Mutations in a minibinder against a Desulfovibrio methyltransferase domain protein

The target is the methyltransferase type 11 domain-containing protein from Desulfovibrio.

Target sequence: MKWLNWNIKRDSALSKQQNLLQQCLAVWPRRGKTLLEINCSQGMFSPLLWECGFDLTVTELRPELRSQVAALMGGRAEILAASEDYLPFDDNFFDSVVLHLAATDKKGIDAAVREALRVASSGLAVTFWNSASLAYALHRIQGSKGSRSSWPGPVHNWWQVWRVLKNTKIGRLCGTSTLAGPRSFWDGICPLSCCTRVLRLPFGAWGVIRLDLESARPVTPMPLKIKRPRLSSPQPAMECGSKNSLNSS

Starting binder sequence: SSNLSPEEREKIELMRYVFAEYQERKRGGRRLSREEFREIAEKEKRRHGFSEEALEWVLEDGEENFQ

Predicted complex (target, then binder):
């Protein structure tokens, strides 16, 4: 089974990517919290997100990949067909969102981020193949000569992704990368991968940028049935202590 | 920036209502049965006037969760 190999505990590229994502999400509360994984693909990260303790929902538009993820997860996650730019969820429906841009072209980043932020209430993490890496630079050089070249998917510039998230003007950004150096260094023990993680360098081939939201309020300004003025009359300060000092109960 | 047809939008909007109700009923409990999911989908279809095609799509999409 090809999927059993993703669980091998060696220094594979995938294990390094999984460790990076786990480290980036470590600050988020997990128990009783929901998480949406957008574009789960073959489910390479879905078991990790479930083992972190989230109530997991995943989306993937391609039916053959959804079938693979269903077999992999065995009912541990809800699986839906959905496009990243028009999600079938209400505003703030999930506590946390992980958005994989590996299936997103450059024109789709803004729409994907907007939808991910719309449905997220507490945090968003964005993962992507990073064009600011040595491995990608070498890939470009080799590919221009007609050499057989395959890159894992669409790439995005680190600072472009950072800027898209920063321009939302919501919350705090943090990010780092892994898979530094040439592709031959991705598997096995490689100090460059450790350096990009420890020093939070943006030059690894695979990046994660996390946006911590400061409020649970919806970011979508579509007030459906709210005709009342905002709650401008402060309710008298609810002195928390009087009910908490119950002698009777 | 996806250009969705009106039919595709309808299917997605039905799924939004269905999944919201599904998750509310599931909260704190076990996963719902295929029959319970169908009941929710049919109720939301009638309540909001969606097409039979949208209902069929939502039911087909949901089958991945009952295998």
């Amino acid at each position: 089974m090809k999927w059993l190999n993703w669980n091998i505990k060696r220094d594979s590229a995938l294990s390094k990517q999984q460790n990076l994502l786990q480290q980036c999400l470590a600050v988020w509360p997990r128990r009783g919290k929901t998480l949406l994984e957008i574009n789960c693909s073959q489910g390479m990260f879905s078991p990790l997100l479930w083992e972190c303790g989230f109530d997991l929902t995943v989306t993937e538009l391609r039916p053959e990949l959804r079938s693979q993820v269903a077999a992999l997860m065995g009912g541990r996650a809800e699986i839906l067909a959905a496009s990243e730019d028009y999600l079938p969820f209400d505003d703030n429906f999930f506590d946390s969102v992980v958005l994989h841009l590996a299936a997103t072209d450059k024109k789709g980043i803004d729409a994907a981020v907007r939808e991910a932020l719309r449905v997220a209430s507490s945090g968003l993490a964005v993962t992507f193949w990073n064009s600011a890496s040595l491995a990608y630079a070498l890939h470009r050089i080799q590919g221009s000569k007609g050499s057989r070249s395959s890159w894992p998917g669409p790439v995005h510039n680190w600072w472009q992704v950072w800027r898209v998230l920063k321009n939302t003007k919501i919350g705090r950004l943090c990010g780092t990368s892994t898979l530094a150096g040439p592709r031959s260094f991705w598997d096995g023990i490689c100090p460059l991968s450790c350096c990009t993680r420890v020093l939070r360098l943006p030059f690894g081939a695979w990046g994660v940028i996390r946006l911590d939201l400061e409020s649970a309020r919806p970011v979508t300004p579509m007030p459906l049935k709210i005709k009342r003025p905002r709650l401008s009359s402060p309710q008298p300060a609810m002195e928390c202590g009087s009910k908490n000092s119950l002698n009777s109960s | 920036s996806s250009n969705l047809s009106p039919e595709e939008r309808e299917k997605i909007e039905l799924m939004r209502y269905v999944f919201a109700e599904y998750q509310e009923r599931k909260r704190g409990g076990r996963r719902l049965s295929r029959e319970e999911f169908r009941e929710i989908a049919e109720k939301e279809k009638r309540r909001h006037g969606f097409s039979e095609e949208a209902l069929e799509w939502v039911l087909e999409d949901g089958e991945e969760n009952f295998q």

All structures and binding outcomes described here are computed predictions, not measurements.

The first mutant carries Ile12Val, and predicted binding is stronger. In the binder's first helix, valine rests against target Tyr86 and Pro88 just as isoleucine does. Elsewhere, binder Asn65 gains contact with target Ile79, and binder Ser2 loses its backbone hydrogen bond to target Asp85. The smaller side chain may fit more easily, though the contacts offer no clear explanation. This mutant becomes the incumbent, the design that further mutations build on and are compared with.

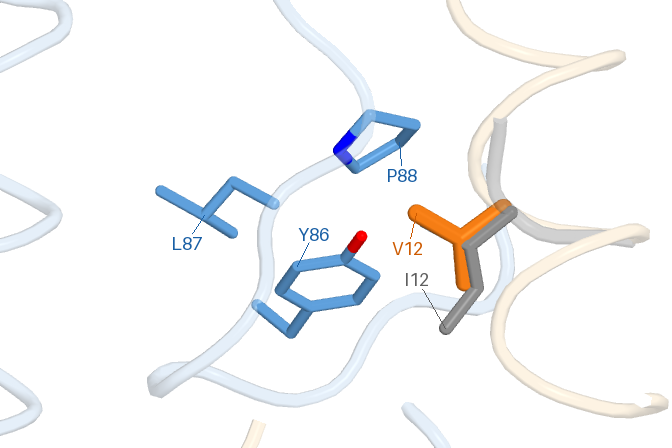
Ile12Val, with the old side chain in gray, the new one in orange, and target Tyr86, Leu87 and Pro88 in blue. Here and below, any dashes link polar atoms that lie close in one sampled model; the text counts only contacts that most of the models share.

Next come Gly62Ala and Glu64Ile in the binder's C-terminal loop, and the modelled interface improves. Position 62 has no lasting target contact either way. Glu64 touches target Arg66 and hydrogen-bonds to Ser67, whereas isoleucine lies against Arg66 and Ala70. A nonpolar side chain plausibly suits that face of the target helix, but the two effects cannot be separated. Both mutations are kept.

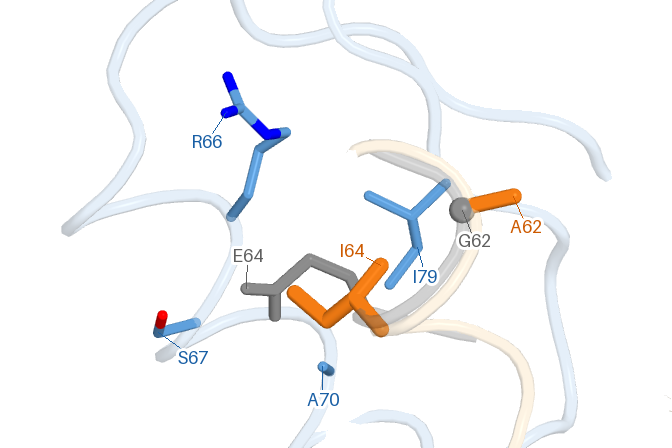
Glu64Ile and Gly62Ala, with target Arg66, Ser67, Ala70 and Ile79.

With Glu13Leu and Gln23Met, both in the first helix, predicted affinity is essentially unchanged. Leucine gives up the glutamate's hydrogen bond to target Tyr86, and methionine touches target Phe93 as glutamine does. Unless the effects cancel, that hydrogen bond seems to contribute little. The incumbent stays.

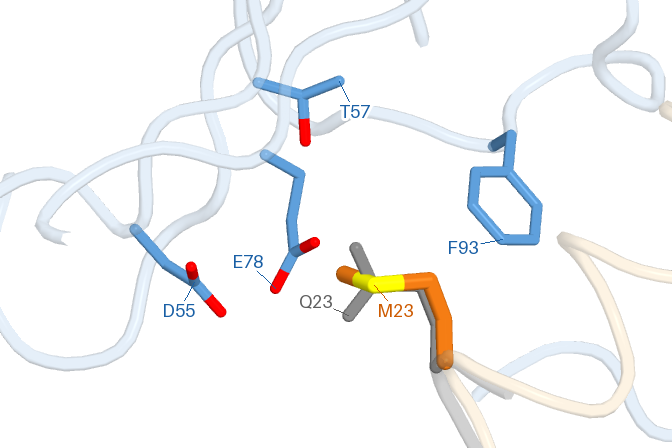
Gln23Met, with target Asp55, Thr57, Glu78 and Phe93.

Pairing Arg16Phe with Ile64Phe is computed to be strongly unfavorable. In the incumbent, Arg16 reaches from the first helix along target Pro88 and Phe89 to a salt bridge with Asp90, while Ile64 meets target Arg66 and Ala70. The mutant cannot be placed reliably on the target, so its contacts are unknown. Lost charge or added bulk could be responsible, and neither mutation is kept.

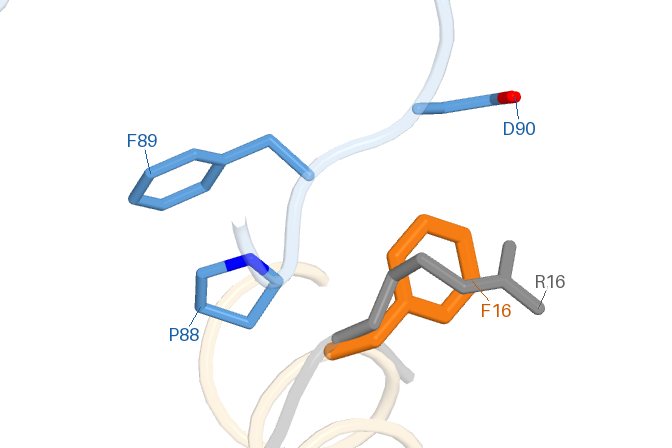
Arg16Phe, with target Pro88, Phe89 and Asp90.

Asp61Asn, in the third helix, leaves predicted binding about the same. Both residues touch target Ala81 and hydrogen-bond to its backbone, and asparagine adds a hydrogen bond to target Arg66. The binder shifts: its Glu63 replaces its Asn65 in bonding to the backbone of target Ile79, and its Ile64 leaves target Arg66 and Ala70 for Glu78. Gains and losses appear to balance, and the incumbent is retained.

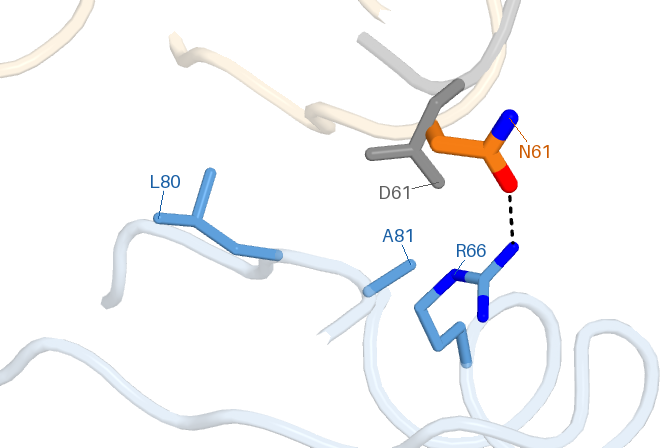
Asp61Asn, with target Arg66, Leu80 and Ala81.

Predicted affinity is lower for Tyr22Phe with Gln23Arg. Without its hydroxyl, residue 22 in the first helix loses its hydrogen bond to target Glu78 and only grazes that residue. Arg23 keeps the contact with target Phe93 and adds a bond to its backbone. Meanwhile binder Arg16 loses its salt bridge to target Asp90, and binder Asp61 lets go of target Ala81. Any of these losses may matter, and the pair is dropped.

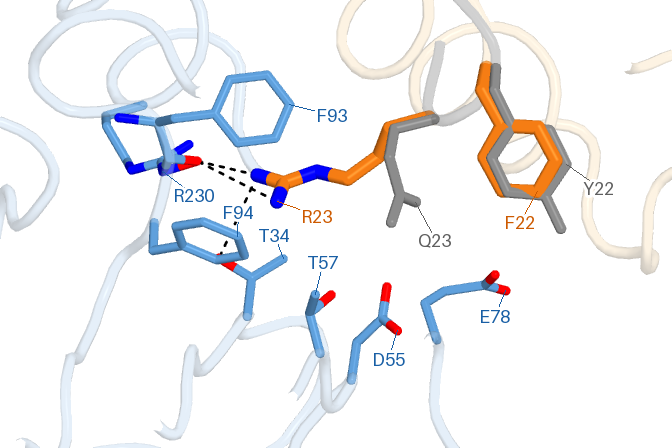
Gln23Arg and Tyr22Phe, with target residues including Asp55, Glu78 and Phe93.

The modelled interface deteriorates with Phe19His and Asn65Arg. Phe19, in the first helix, spans target Thr57, Glu78, Leu80, Phe89 and Phe93, but the smaller, more polar histidine misses Thr57 and Glu78. In the loop, Arg65 trades asparagine's hydrogen bond to the backbone of target Ile79 for a salt bridge with Glu78 and contact with Leu80. A new charge pair is evidently no guarantee of a gain. The incumbent stands.

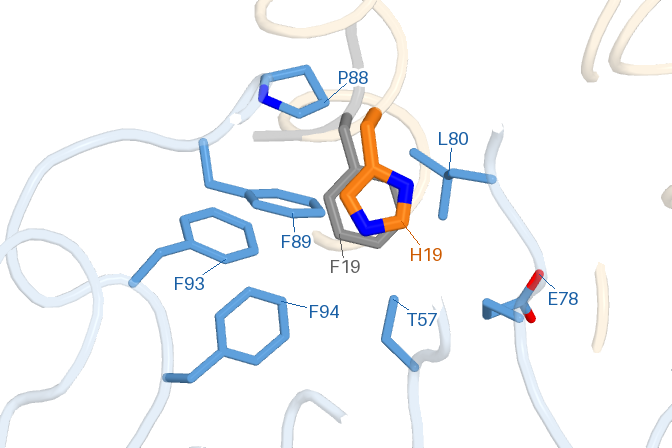
Phe19His, with target residues including Thr57, Glu78, Leu80, Phe89 and Phe93.

When Phe19His comes with Asp61Gln instead, predicted affinity holds roughly level. Histidine makes the same reduced contacts, and binder Tyr22 loses its hydrogen bond to target Glu78. Gln61 no longer rests against target Ala81 but still bonds to its backbone. Histidine is therefore tolerable here, which points toward Asn65Arg in the previous mutant, unless Gln61 is compensating. Neither mutation is carried forward.

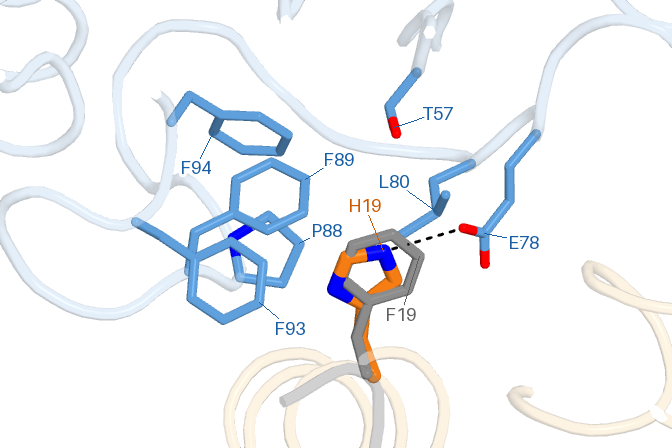
Phe19His, shown with target residues including Leu80, Pro88, Phe89 and Phe93.

Gln23Lys together with Asp61Asn is computed to be favorable. Lysine keeps glutamine's contact with target Phe93 and adds salt bridges to Asp55 and Glu78 on the target's strands. Asn61 again bonds to target Arg66 and Ala81, and binder Glu63 again pairs with the backbone of target Ile79. Because Asp61Asn alone makes little difference, the gain probably comes from lysine meeting this acidic patch, alone or in concert with Asn61. This mutant is the new incumbent.

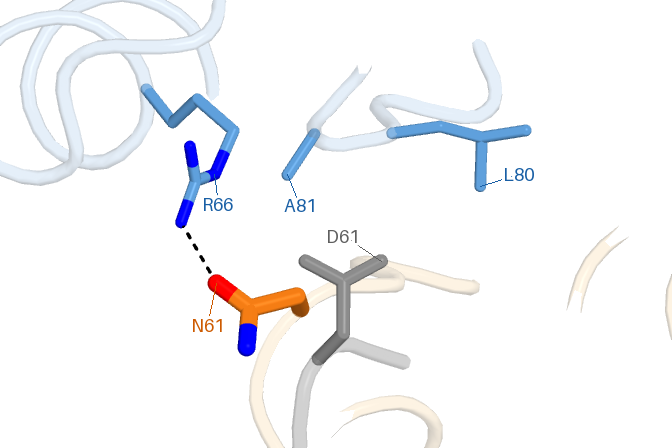
Asp61Asn, shown beside target Arg66, Leu80 and Ala81.

With Arg16Ala and Ile64Val, predicted binding is weaker. Alanine reaches only target Pro88, forfeiting the contact with Phe89 and the salt bridge to Asp90. Valine touches target Glu78, as isoleucine now does, and binder Lys26 loses its salt bridge to target Asp55. The loss of arginine's reach and charge is the likelier cause, although it is not tested alone. The incumbent remains.

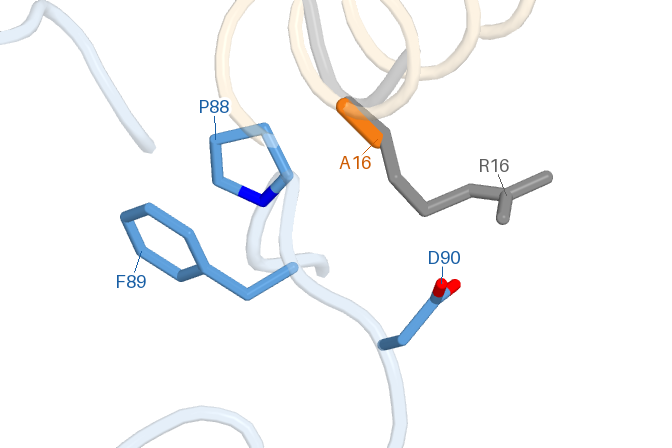
Arg16Ala, with target Pro88, Phe89 and Asp90.

Met15Arg and Ala20Ile, both in the first helix, give a much lower predicted affinity. Methionine lies against the nonpolar target residues Leu80 and Pro88, which arginine abandons for a hydrogen bond to the backbone of Ala81. Position 20 touches target Phe93 before and after. The binder moves, separating its Arg9 from target Tyr86, its Trp57 from target Ala81 and its Asn61 from target Arg66. Charge at a hydrophobic site, crowding at position 20, or both may be responsible. The pair is discarded.

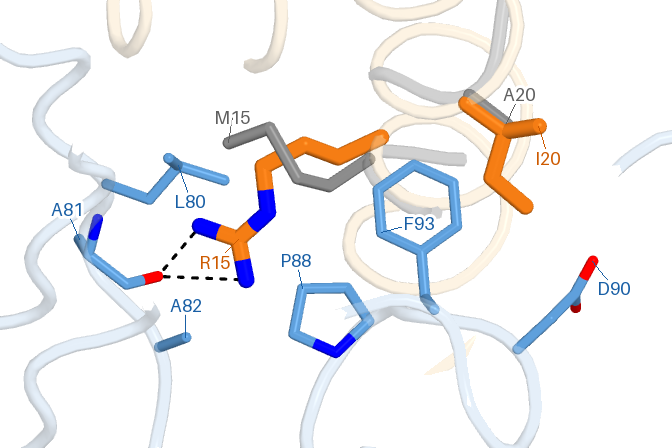
Met15Arg and Ala20Ile, with target residues including Leu80, Ala81, Pro88 and Phe93.

In the third helix, Trp57Val and Asn61Val make the modelled interface deteriorate sharply. Val57 lacks tryptophan's contact with target Ala81. Val61 touches target Leu80 but loses the hydrogen bonds to Arg66 and Ala81. As the binder repositions, its Arg16 leaves target Asp90 and approaches the like-charged Arg118. This helix may help set the binder's orientation, and valine is also a poor helix former. Neither mutation is kept.

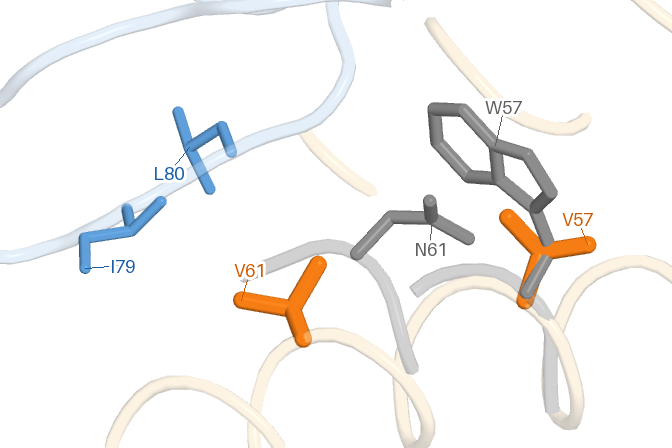
Asn61Val and Trp57Val, with target Ile79 and Leu80 and the old binder superimposed on the new pose.

Glu63Arg, in the C-terminal loop, is computed to be roughly neutral. Arginine preserves the contact and backbone pairing with target Ile79, adds a hydrogen bond to Ser67 and touches Ala70. A bond between backbones needs no particular side chain, which may explain why the charge reversal is tolerated. The extra contacts bring no evident benefit, and the incumbent stays.

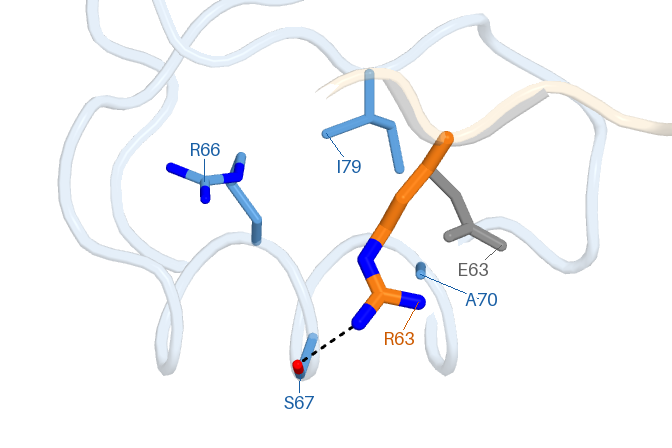
Glu63Arg, with target Arg66, Ser67, Ala70 and Ile79 and the old binder superimposed on the new pose.

Predicted binding is weaker for Ala20Tyr with Lys23His. Both positions still touch target Phe93, but histidine, shorter and mostly uncharged, loses the salt bridges to target Asp55 and Glu78. Binder Phe19 also slips off target Thr57. Lost charge pairing is a plausible cause, though tyrosine's bulk may contribute. The pair is dropped.

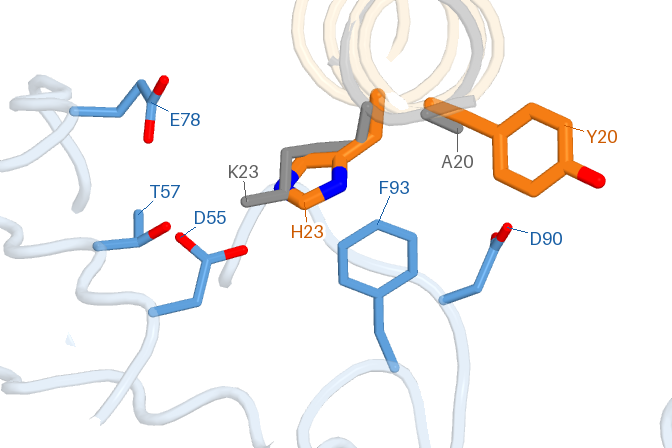
Lys23His and Ala20Tyr, with target Asp55, Thr57, Glu78, Asp90 and Phe93.

Arg9Tyr and Lys26Arg, toward opposite ends of the first helix, leave predicted affinity about where it is. Tyrosine leans on target Tyr86 as arginine does, and Arg26 reproduces lysine's salt bridges to target Asp55 and Glu78. Each replacement appears to do the same job as the original, and the incumbent is unchanged.

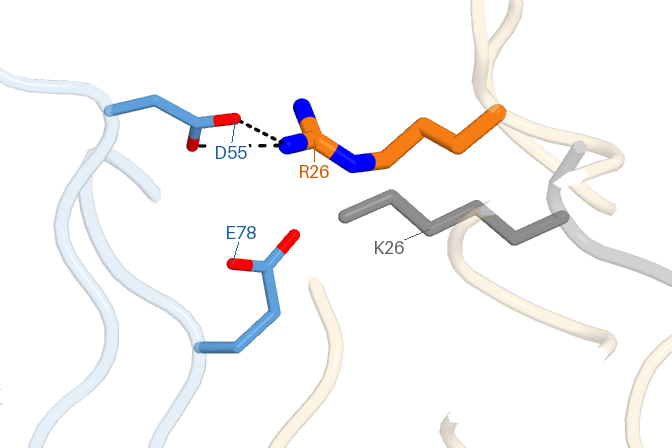
Lys26Arg, with target Asp55 and Glu78.

The best design overall carries Ile12Val, Gln23Lys, Asp61Asn, Gly62Ala and Glu64Ile. Its predicted binding is much stronger than that of the starting binder, and its interface is modelled with confidence.

Final binder sequence: SSNLSPEEREKVELMRYVFAEYKERKRGGRRLSREEFREIAEKEKRRHGFSEEALEWVLENAEINFQ

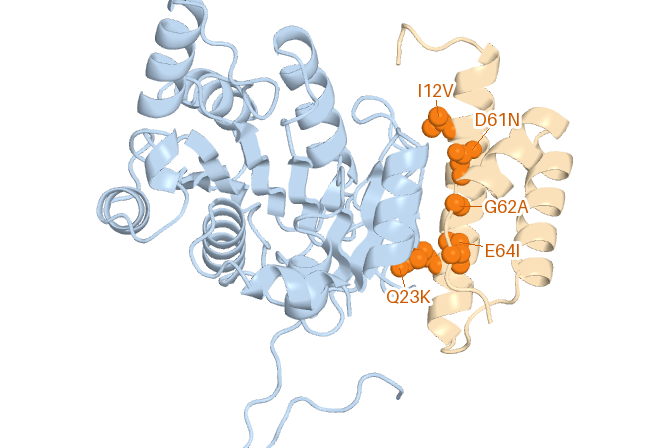
The whole final complex, with the target in pale blue, the binder in pale orange and the side chains that differ from the start as orange spheres.

The predictions favor a binder whose first helix combines nonpolar contacts with well-placed positive charges. Its Val12, Met15 and Phe19 cover a surface that includes target Tyr86, Pro88, Leu80, Phe89 and Phe93, with a small alanine alongside at position 20. Its Arg16 pairs with target Asp90, while Lys23 and either lysine or arginine at 26 meet target Asp55 and Glu78. Further along, the predictions favor binder Trp57 against target Ala81, a polar residue at 61 that bonds to the Ala81 backbone, and a loop containing Ala62 and Ile64 that hydrogen-bonds to the backbone of target Ile79. Binder positions 9, 13 and 63 appear more forgiving.

The warnings all come from paired mutations, so each is provisional. In the binder, the predictions disfavor removing Arg16, placing a charge at 15, enlarging Ala20, replacing Lys23 with histidine, combining Phe22 with Arg23 or His19 with Arg65, and putting valines at 57 and 61.